Side-chain replacements in a nanobody modelled against ribosomal protein uL23

The surface that this nanobody covers on bacterial large ribosomal subunit protein uL23 is mostly nonpolar. It takes in the end of a helix, the C-terminal loop and a stretch near the N terminus, with charged residues along its rim. Every structure here is a model, and every gain or loss in binding comes from a computed assessment of the interface, not from experiment.

Target sequence: MSKFTGELLAYKIIKRPIFTEKANDLLTWNTYVFEVSKDANKFQIRHAIEEIFGVKVTKVNTSNYLGKMRRVRKQVGKTPDWKKAMITVAQGQVIPLFEGM

Starting nanobody: QVQLQESGGGLVQAGGSLRLSCAGSGRLSDFNGVAWFRQAPGKEREFVSSIYFRADYLVYRDSVKGRFTIARDNAANAVYLQMNSLKPEDTAVYYCAAVRTGSRNYYWGQGTQVTVSS

The two are predicted to dock like this:
Amino acid sequence: MSKFTGELLAYKIIKRPIFTEKANDLLTWNTYVFEVSKDANKFQIRHAIEEIFGVKVTKVNTSNYLGKMRRVRKQVGKTPDWKKAMITVAQGQVIPLFEGM
Amino acid sequence: QVQLQESGGGLVQAGGSLRLSCAGSGRLSDFNGVAWFRQAPGKEREFVSSIYFRADYLVYRDSVKGRFTIARDNAANAVYLQMNSLKPEDTAVYYCAAVRTGSRNYYWGQGTQVTVSS
């Protein structure tokens, strides 16, 4: 049984915010998009967001993305697998992101 | 009323280092986080790095990752930006900003000039 210790696990779970046109549309629904650890479950993601930002999370949705084989000239590399989380916070609350300002 | 003040800017040769400091008139640890931004002449202000204090959650702009380090020092009531391997394109006015938990109220400093000569 692994233990969640807060600060260290949170930064390993929440990688970075995502700012695409689709992600920006979700902000009107109080929903934020983050890249998260591929191994994180919704409970870990909720807890990490609440720890980092001090907000109440009401909904977490995730989407899994497989790494792709990328070809540049004659060399082939694989991008890492990753997971996207869409996180809705309680009405009247905001996640105070700096990136994207 | 909390006010932020940046310091540590100056003129440095390419490849050199500077450490910027962001200090507040109140306790910075009472905020959710602090970030550094920069603005070069004729360009929009851009994000550089941030730290959120509750979980030491750090974010870096890709172009500075590996060269810049953001850190806090609660005893000194300050957040630092250690800038190594400086390039002329890092030349800008650097601003710190702070935000309270669950808020859209951002507090900004006055800025400190960083100039990197070749």

Residues are numbered sequentially along each chain, not by an antibody scheme. Replacements are always in the binder, and each mutant is compared with the working design, the best obtained up to that point.

Y57V gives a predicted loss. The binder's Tyr57, in CDR2, lies against target Tyr11, Ile14, Ile52 and Phe53, whereas valine reaches only Tyr11 and Ile52. New hydrogen bonds from binder Ser50 and Tyr52 to target Glu99 apparently do not make up for the smaller nonpolar surface.

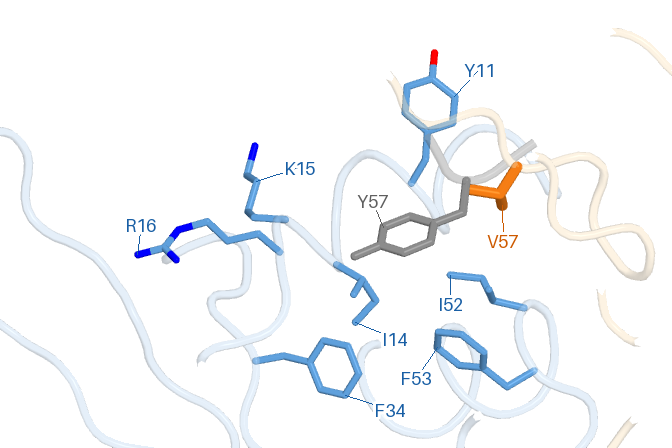
Y57V near target Tyr11, Ile14, Ile52 and Phe53, with the old side chain gray, the new one orange and the target blue. Dashes in these pictures mark polar contacts in a single prediction; a bond that most other predictions lack is treated as absent in the text.

With A35K + Y57F, the predicted loss is large. In CDR1, Ala35 rests on target Phe98; lysine instead hydrogen-bonds to the backbone of target Pro96, and binder Phe37 loses target Phe98 and Met101. Phenylalanine at 57 keeps most of the tyrosine's contacts, exchanging target Tyr11 for Pro17. A charge in nonpolar surroundings is the likelier cause, although neither replacement is tested alone.

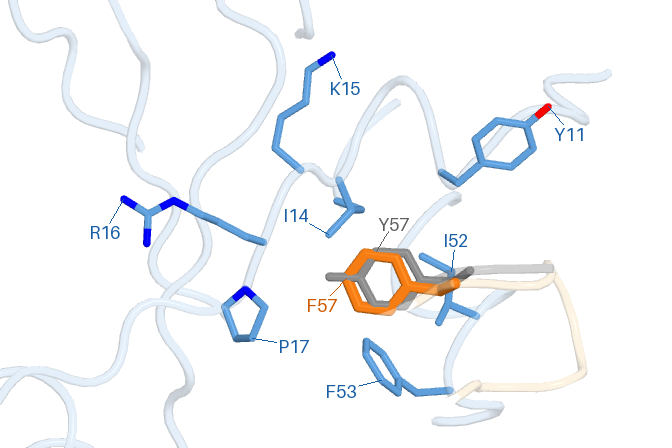
Y57F beside target Tyr11, Ile14, Pro17, Ile52 and Phe53.

Y52P + R54K also produces a large predicted loss, and the complex cannot be modelled reliably. In CDR2, Tyr52 normally bridges target Ile52, Phe53, Pro96 and Phe98 and hydrogen-bonds to the backbone at Pro96 and Phe98, while Arg54 bonds to the backbone of target Glu51. Proline lacks both the aromatic ring and the hydroxyl, which may account for the result.

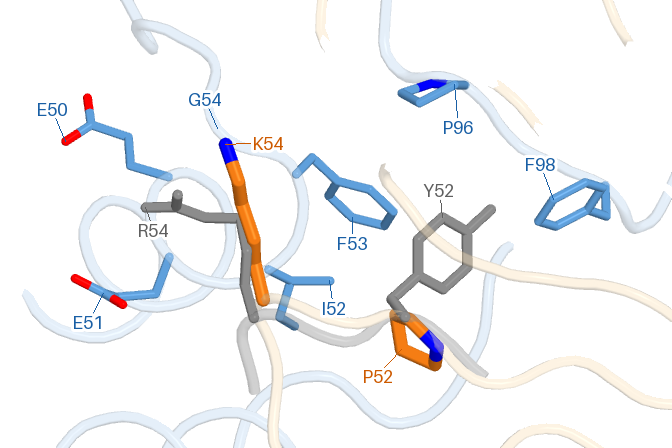
Y52P + R54K overlaid on the earlier pose, near target Glu51, Ile52, Phe53, Pro96 and Phe98.

The outcome of R54H + A97I is a predicted loss. Histidine keeps the bond to the target's Glu51 backbone and adds contact with Phe53, and isoleucine at the base of CDR3 meets target Phe98, which alanine only grazed. Elsewhere, binder Tyr52 loses target Ile52 and binder Tyr57 loses target Ile14, so the added bulk may unsettle existing packing.

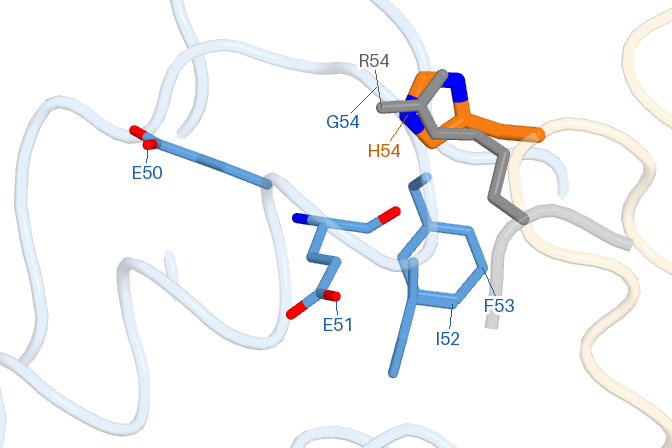
R54H next to target Glu51, Ile52, Phe53 and Gly54.

T101W leads to a predicted loss. Threonine in CDR3 sits against target Gly54, but tryptophan only brushes target Phe53, and binder Tyr52 loses target Ile52. The large ring seems to find no pocket. Binder Asp62 gains a salt bridge to target Arg16, though binder Lys65 brings a like charge close to that arginine.

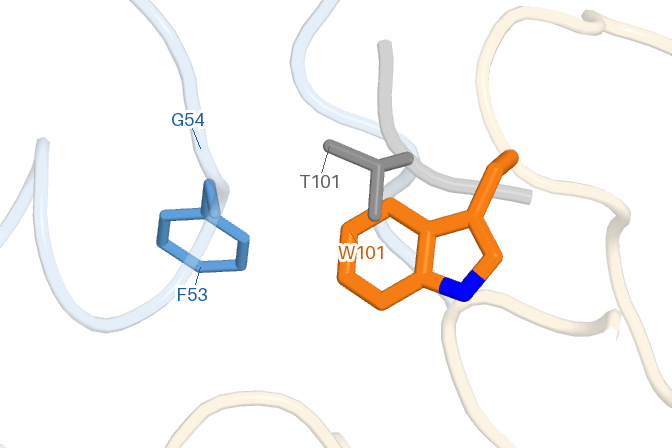
T101W near target Phe53 and Gly54.

For Y52M, the result is a predicted loss. Methionine still touches target Ile52, Phe53 and Phe98, but gives up the Pro96 contact and the backbone hydrogen bonds. Nonpolar bulk evidently supplies only part of what tyrosine offers.

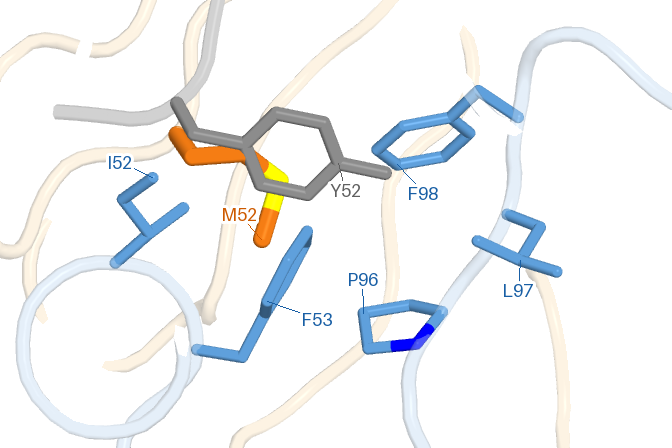
Y52M among target Ile52, Phe53, Pro96 and Phe98.

N32L + R54K yields a predicted gain. In CDR1, leucine trades the asparagine's hydrogen bond to the target's Ile52 backbone for nonpolar contact with target Phe53 and Pro96. Lysine loses the arginine's bond to target Glu51 and makes only glancing contact. The leucine is the more plausible source of the gain, but the pair is not separated. Both replacements enter the working design.

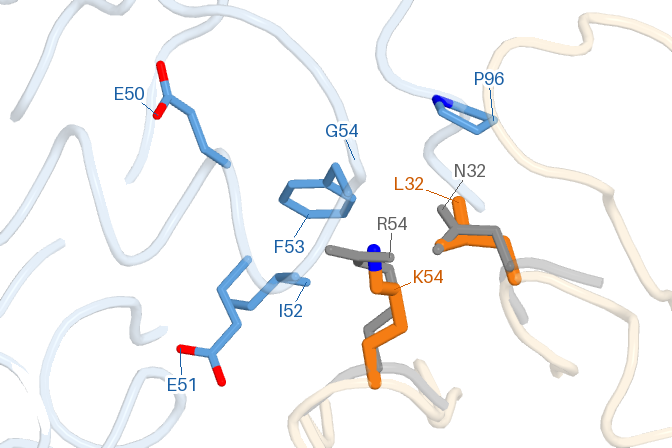
N32L + R54K near target Glu51, Ile52, Phe53, Gly54 and Pro96.

Y52I + A98R brings a large predicted loss, with no dependable model of the complex. Isoleucine cannot make the tyrosine's hydrogen bonds, and arginine puts a long, charged chain in CDR3 where alanine lay just at the edge of target Phe98. Either could be responsible.

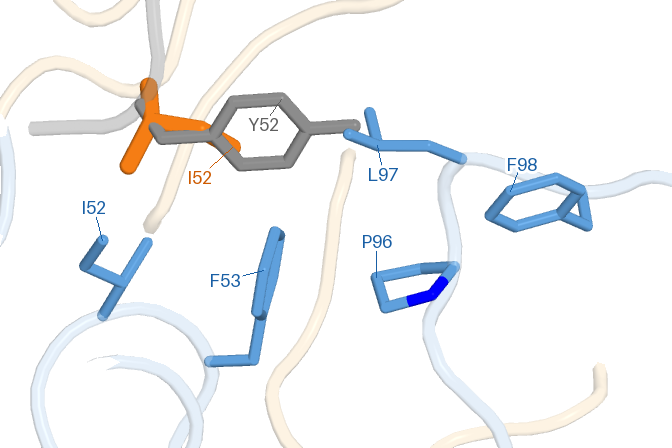
Y52I beside target Ile52, Phe53, Pro96 and Phe98.

A predicted loss follows L32V. Valine touches target Phe53 and Pro96 just as leucine does, so the contacts alone do not explain it. The shorter side chain may fill the space less well.

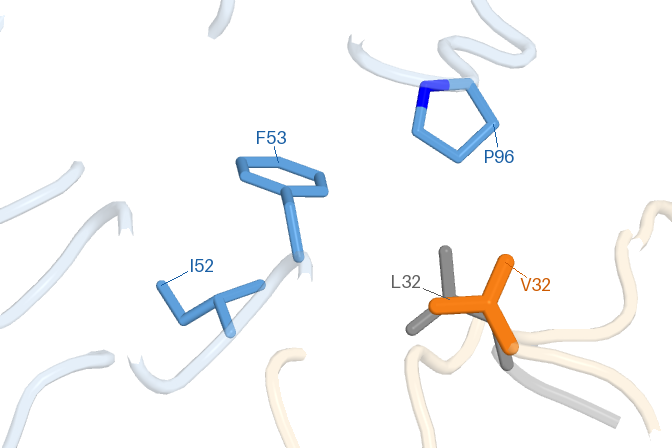
L32V near target Ile52, Phe53 and Pro96.

G33A gives a predicted gain. Glycine in CDR1 scarcely reaches target Phe98, whereas the alanine methyl group rests against it. Binder Tyr52 loses its hydrogen bond to the Phe98 backbone, but filling a small nonpolar gap, and perhaps stiffening the loop, appears to be worth more. Ala33 joins the working design.

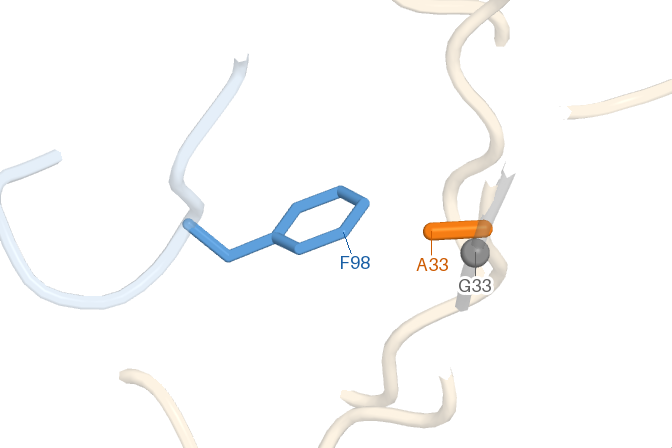
G33A next to target Phe98.

Y57K results in a large predicted loss and leaves the binder's placement uncertain. The tyrosine here covers target Ile14, Lys15, Ile52 and Phe53. Lysine probably suits this site poorly because it removes the ring and brings positive charge near the target's Lys15.

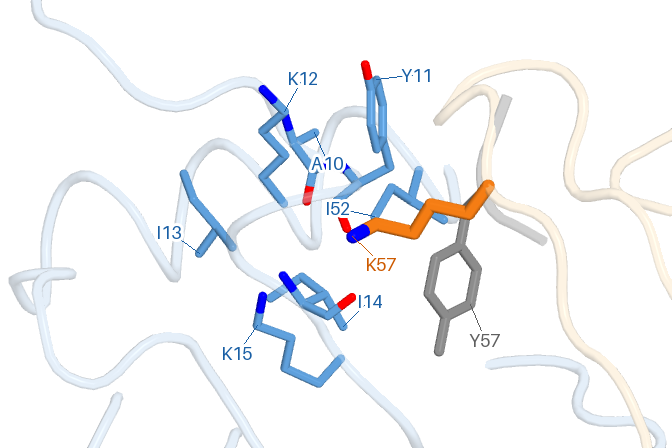
Y57K overlaid on the earlier pose, near target Tyr11, Ile14, Lys15 and Ile52.

From V59R comes a predicted gain. Valine in CDR2 simply touches target Glu99. Arginine forms a salt bridge with that glutamate, hydrogen-bonds to the backbone of target Lys15 and lies along target Arg16. These polar links seem to outweigh any repulsion between the arginines, and Arg59 is carried forward.

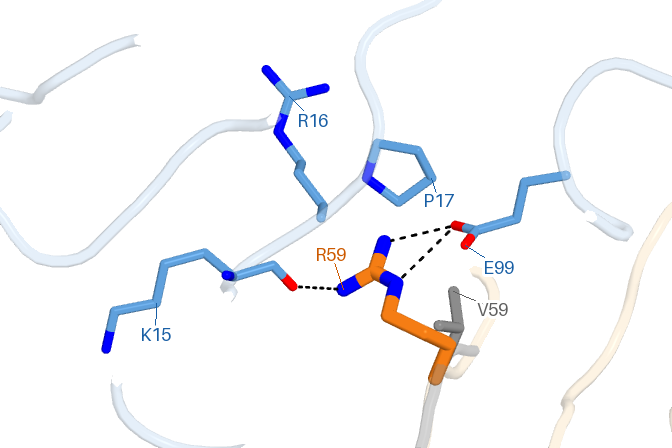
V59R among target Lys15, Arg16, Pro17 and Glu99.

R59V + S103T shows a predicted loss. Restoring valine removes the salt bridge to target Glu99 and the bond to target Lys15. Threonine in CDR3, like serine, only skims target Val94 and Pro96. Together with the preceding mutant, this points to the missing arginine.

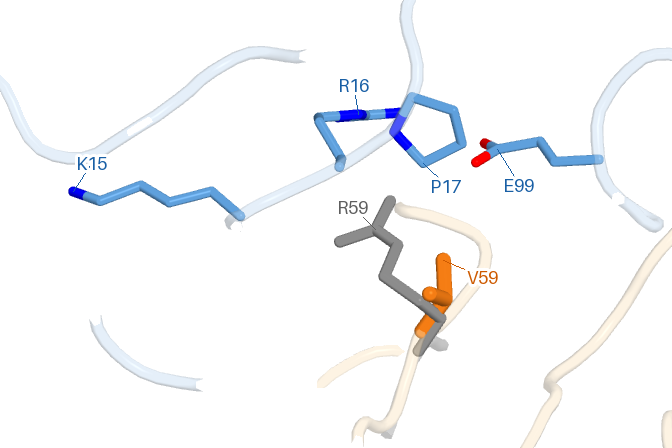
R59V among target Lys15, Arg16, Pro17 and Glu99.

A55W causes a large predicted loss. Alanine in CDR2 fits against target Glu51 and Ile52. Tryptophan touches much more, including target Tyr11, Ile14 through Pro17, Ile52 and Phe53, and bonds to the backbone at Ile14 and Lys15. It does so in a different binding pose, however, which suggests that the original arrangement has no room for it.

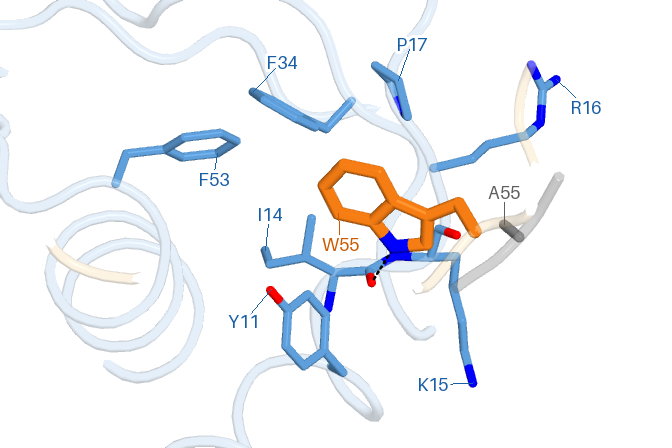
A55W near target Tyr11, Ile14, Lys15, Arg16 and Phe53, with the old binder overlaid on the new pose.

L32F carries a large predicted loss. The ring meets the same target residues as leucine, Phe53 and Pro96. Binder Thr101 loses target Gly54, while binder Tyr52, Lys54 and Tyr57 each gain contact. These shifts do not account for the size of the loss, though the ring may be a poor steric fit.

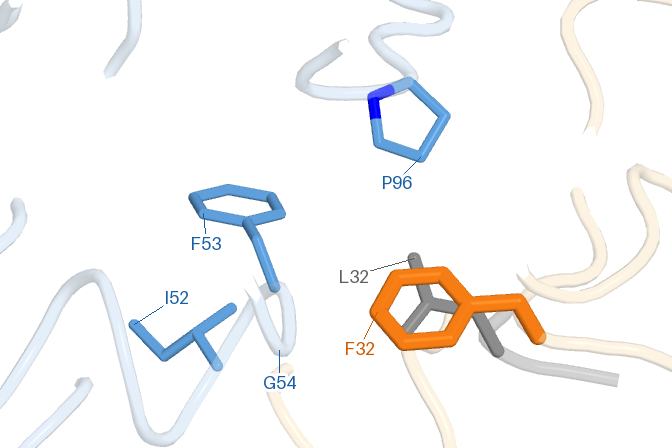
L32F beside target Ile52, Phe53, Gly54 and Pro96.

With Y57V + G102L there is a large predicted loss, and no trustworthy pose emerges. Valine removes the ring that covers target Tyr11, Ile14 and Ile52, a change already unfavorable alone in the starting design. Leucine replaces a CDR3 glycine on the fringe of target Val94 and Pro96 and may also strain that loop.

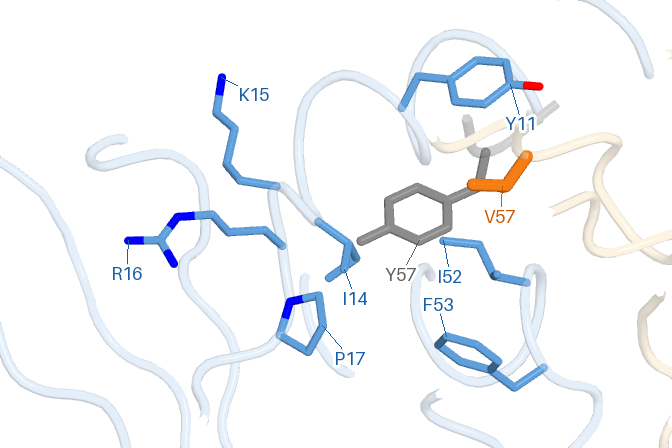
Y57V near target Tyr11, Ile14, Ile52 and Phe53.

L32Y gives a large predicted loss. Tyrosine retains the leucine's contacts with target Phe53 and Pro96, but binder Tyr52 loses target Ile52, and binder Ala55 loses target Glu51 and Ile52. An aromatic ring here may ease CDR2 away from the target's helix.

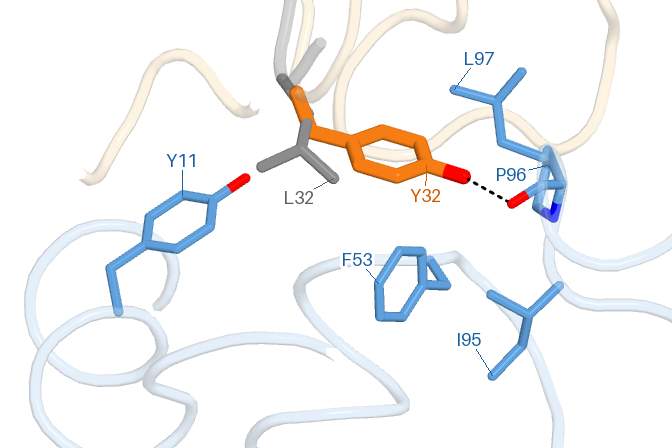
L32Y near target Phe53 and Pro96, with the old binder overlaid on the new pose.

For A97W the predicted loss is large, and the modelled complex is unreliable. Alanine at the base of CDR3 lies just within reach of target Phe98, and tryptophan probably overfills that space.

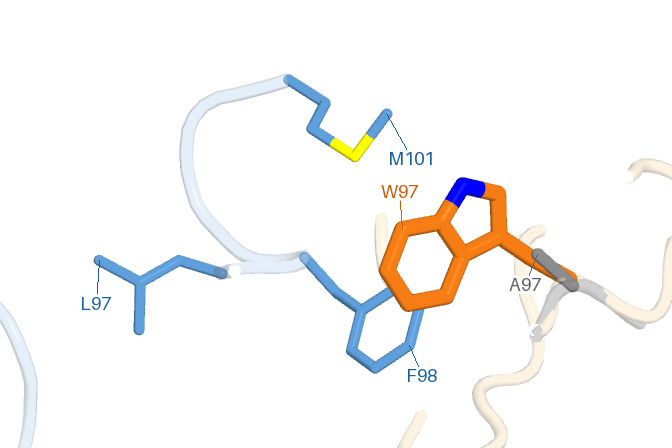
A97W overlaid on the earlier pose, near target Leu97, Phe98 and Met101.

The best design overall is N32L + G33A + R54K + V59R. It shows a large predicted gain over the starting nanobody, and its interface is modelled with confidence.

Final nanobody: QVQLQESGGGLVQAGGSLRLSCAGSGRLSDFLAVAWFRQAPGKEREFVSSIYFKADYLRYRDSVKGRFTIARDNAANAVYLQMNSLKPEDTAVYYCAAVRTGSRNYYWGQGTQVTVSS

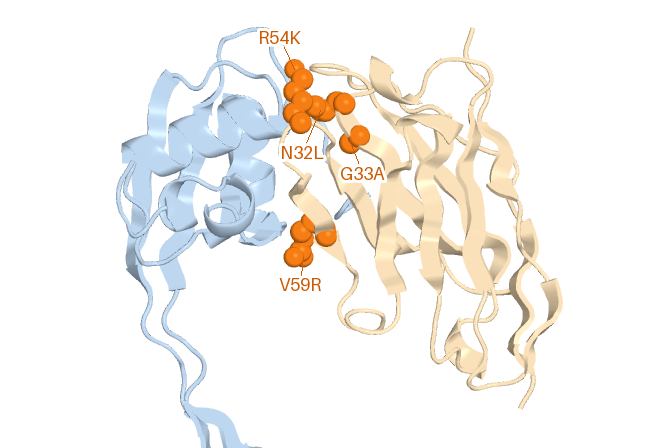
The final complex, with the target pale blue, the binder pale orange and side chains that differ from the start as orange spheres.

On this target, the predictions favor a close nonpolar fit around Phe98. The binder supplies it through Ala33, Ala35, Phe37, Phe47, Ser50, Tyr52, Val99 and Tyr106, with Phe37, Tyr106 and Trp108 covering target Met101. Tyrosine is preferred at binder position 52, where it combines packing with a bond to the target's Pro96 backbone, and at 57, where it covers target Tyr11, Ile14 and Ile52. Against target Phe53 and Pro96, position 32 does best with a medium-sized aliphatic side chain, leucine. At the rim, position 59 benefits from an arginine that reaches both target Glu99 and the Lys15 backbone.

The predictions disfavor aromatic rings at binder position 32, tryptophan at 55, 97 or 101, and valine or lysine at 57. Positive charge at 35 or 98 is also suspect, though seen only in paired replacements. Side chains sized to the available space fare better in these models than those that merely touch more of the target.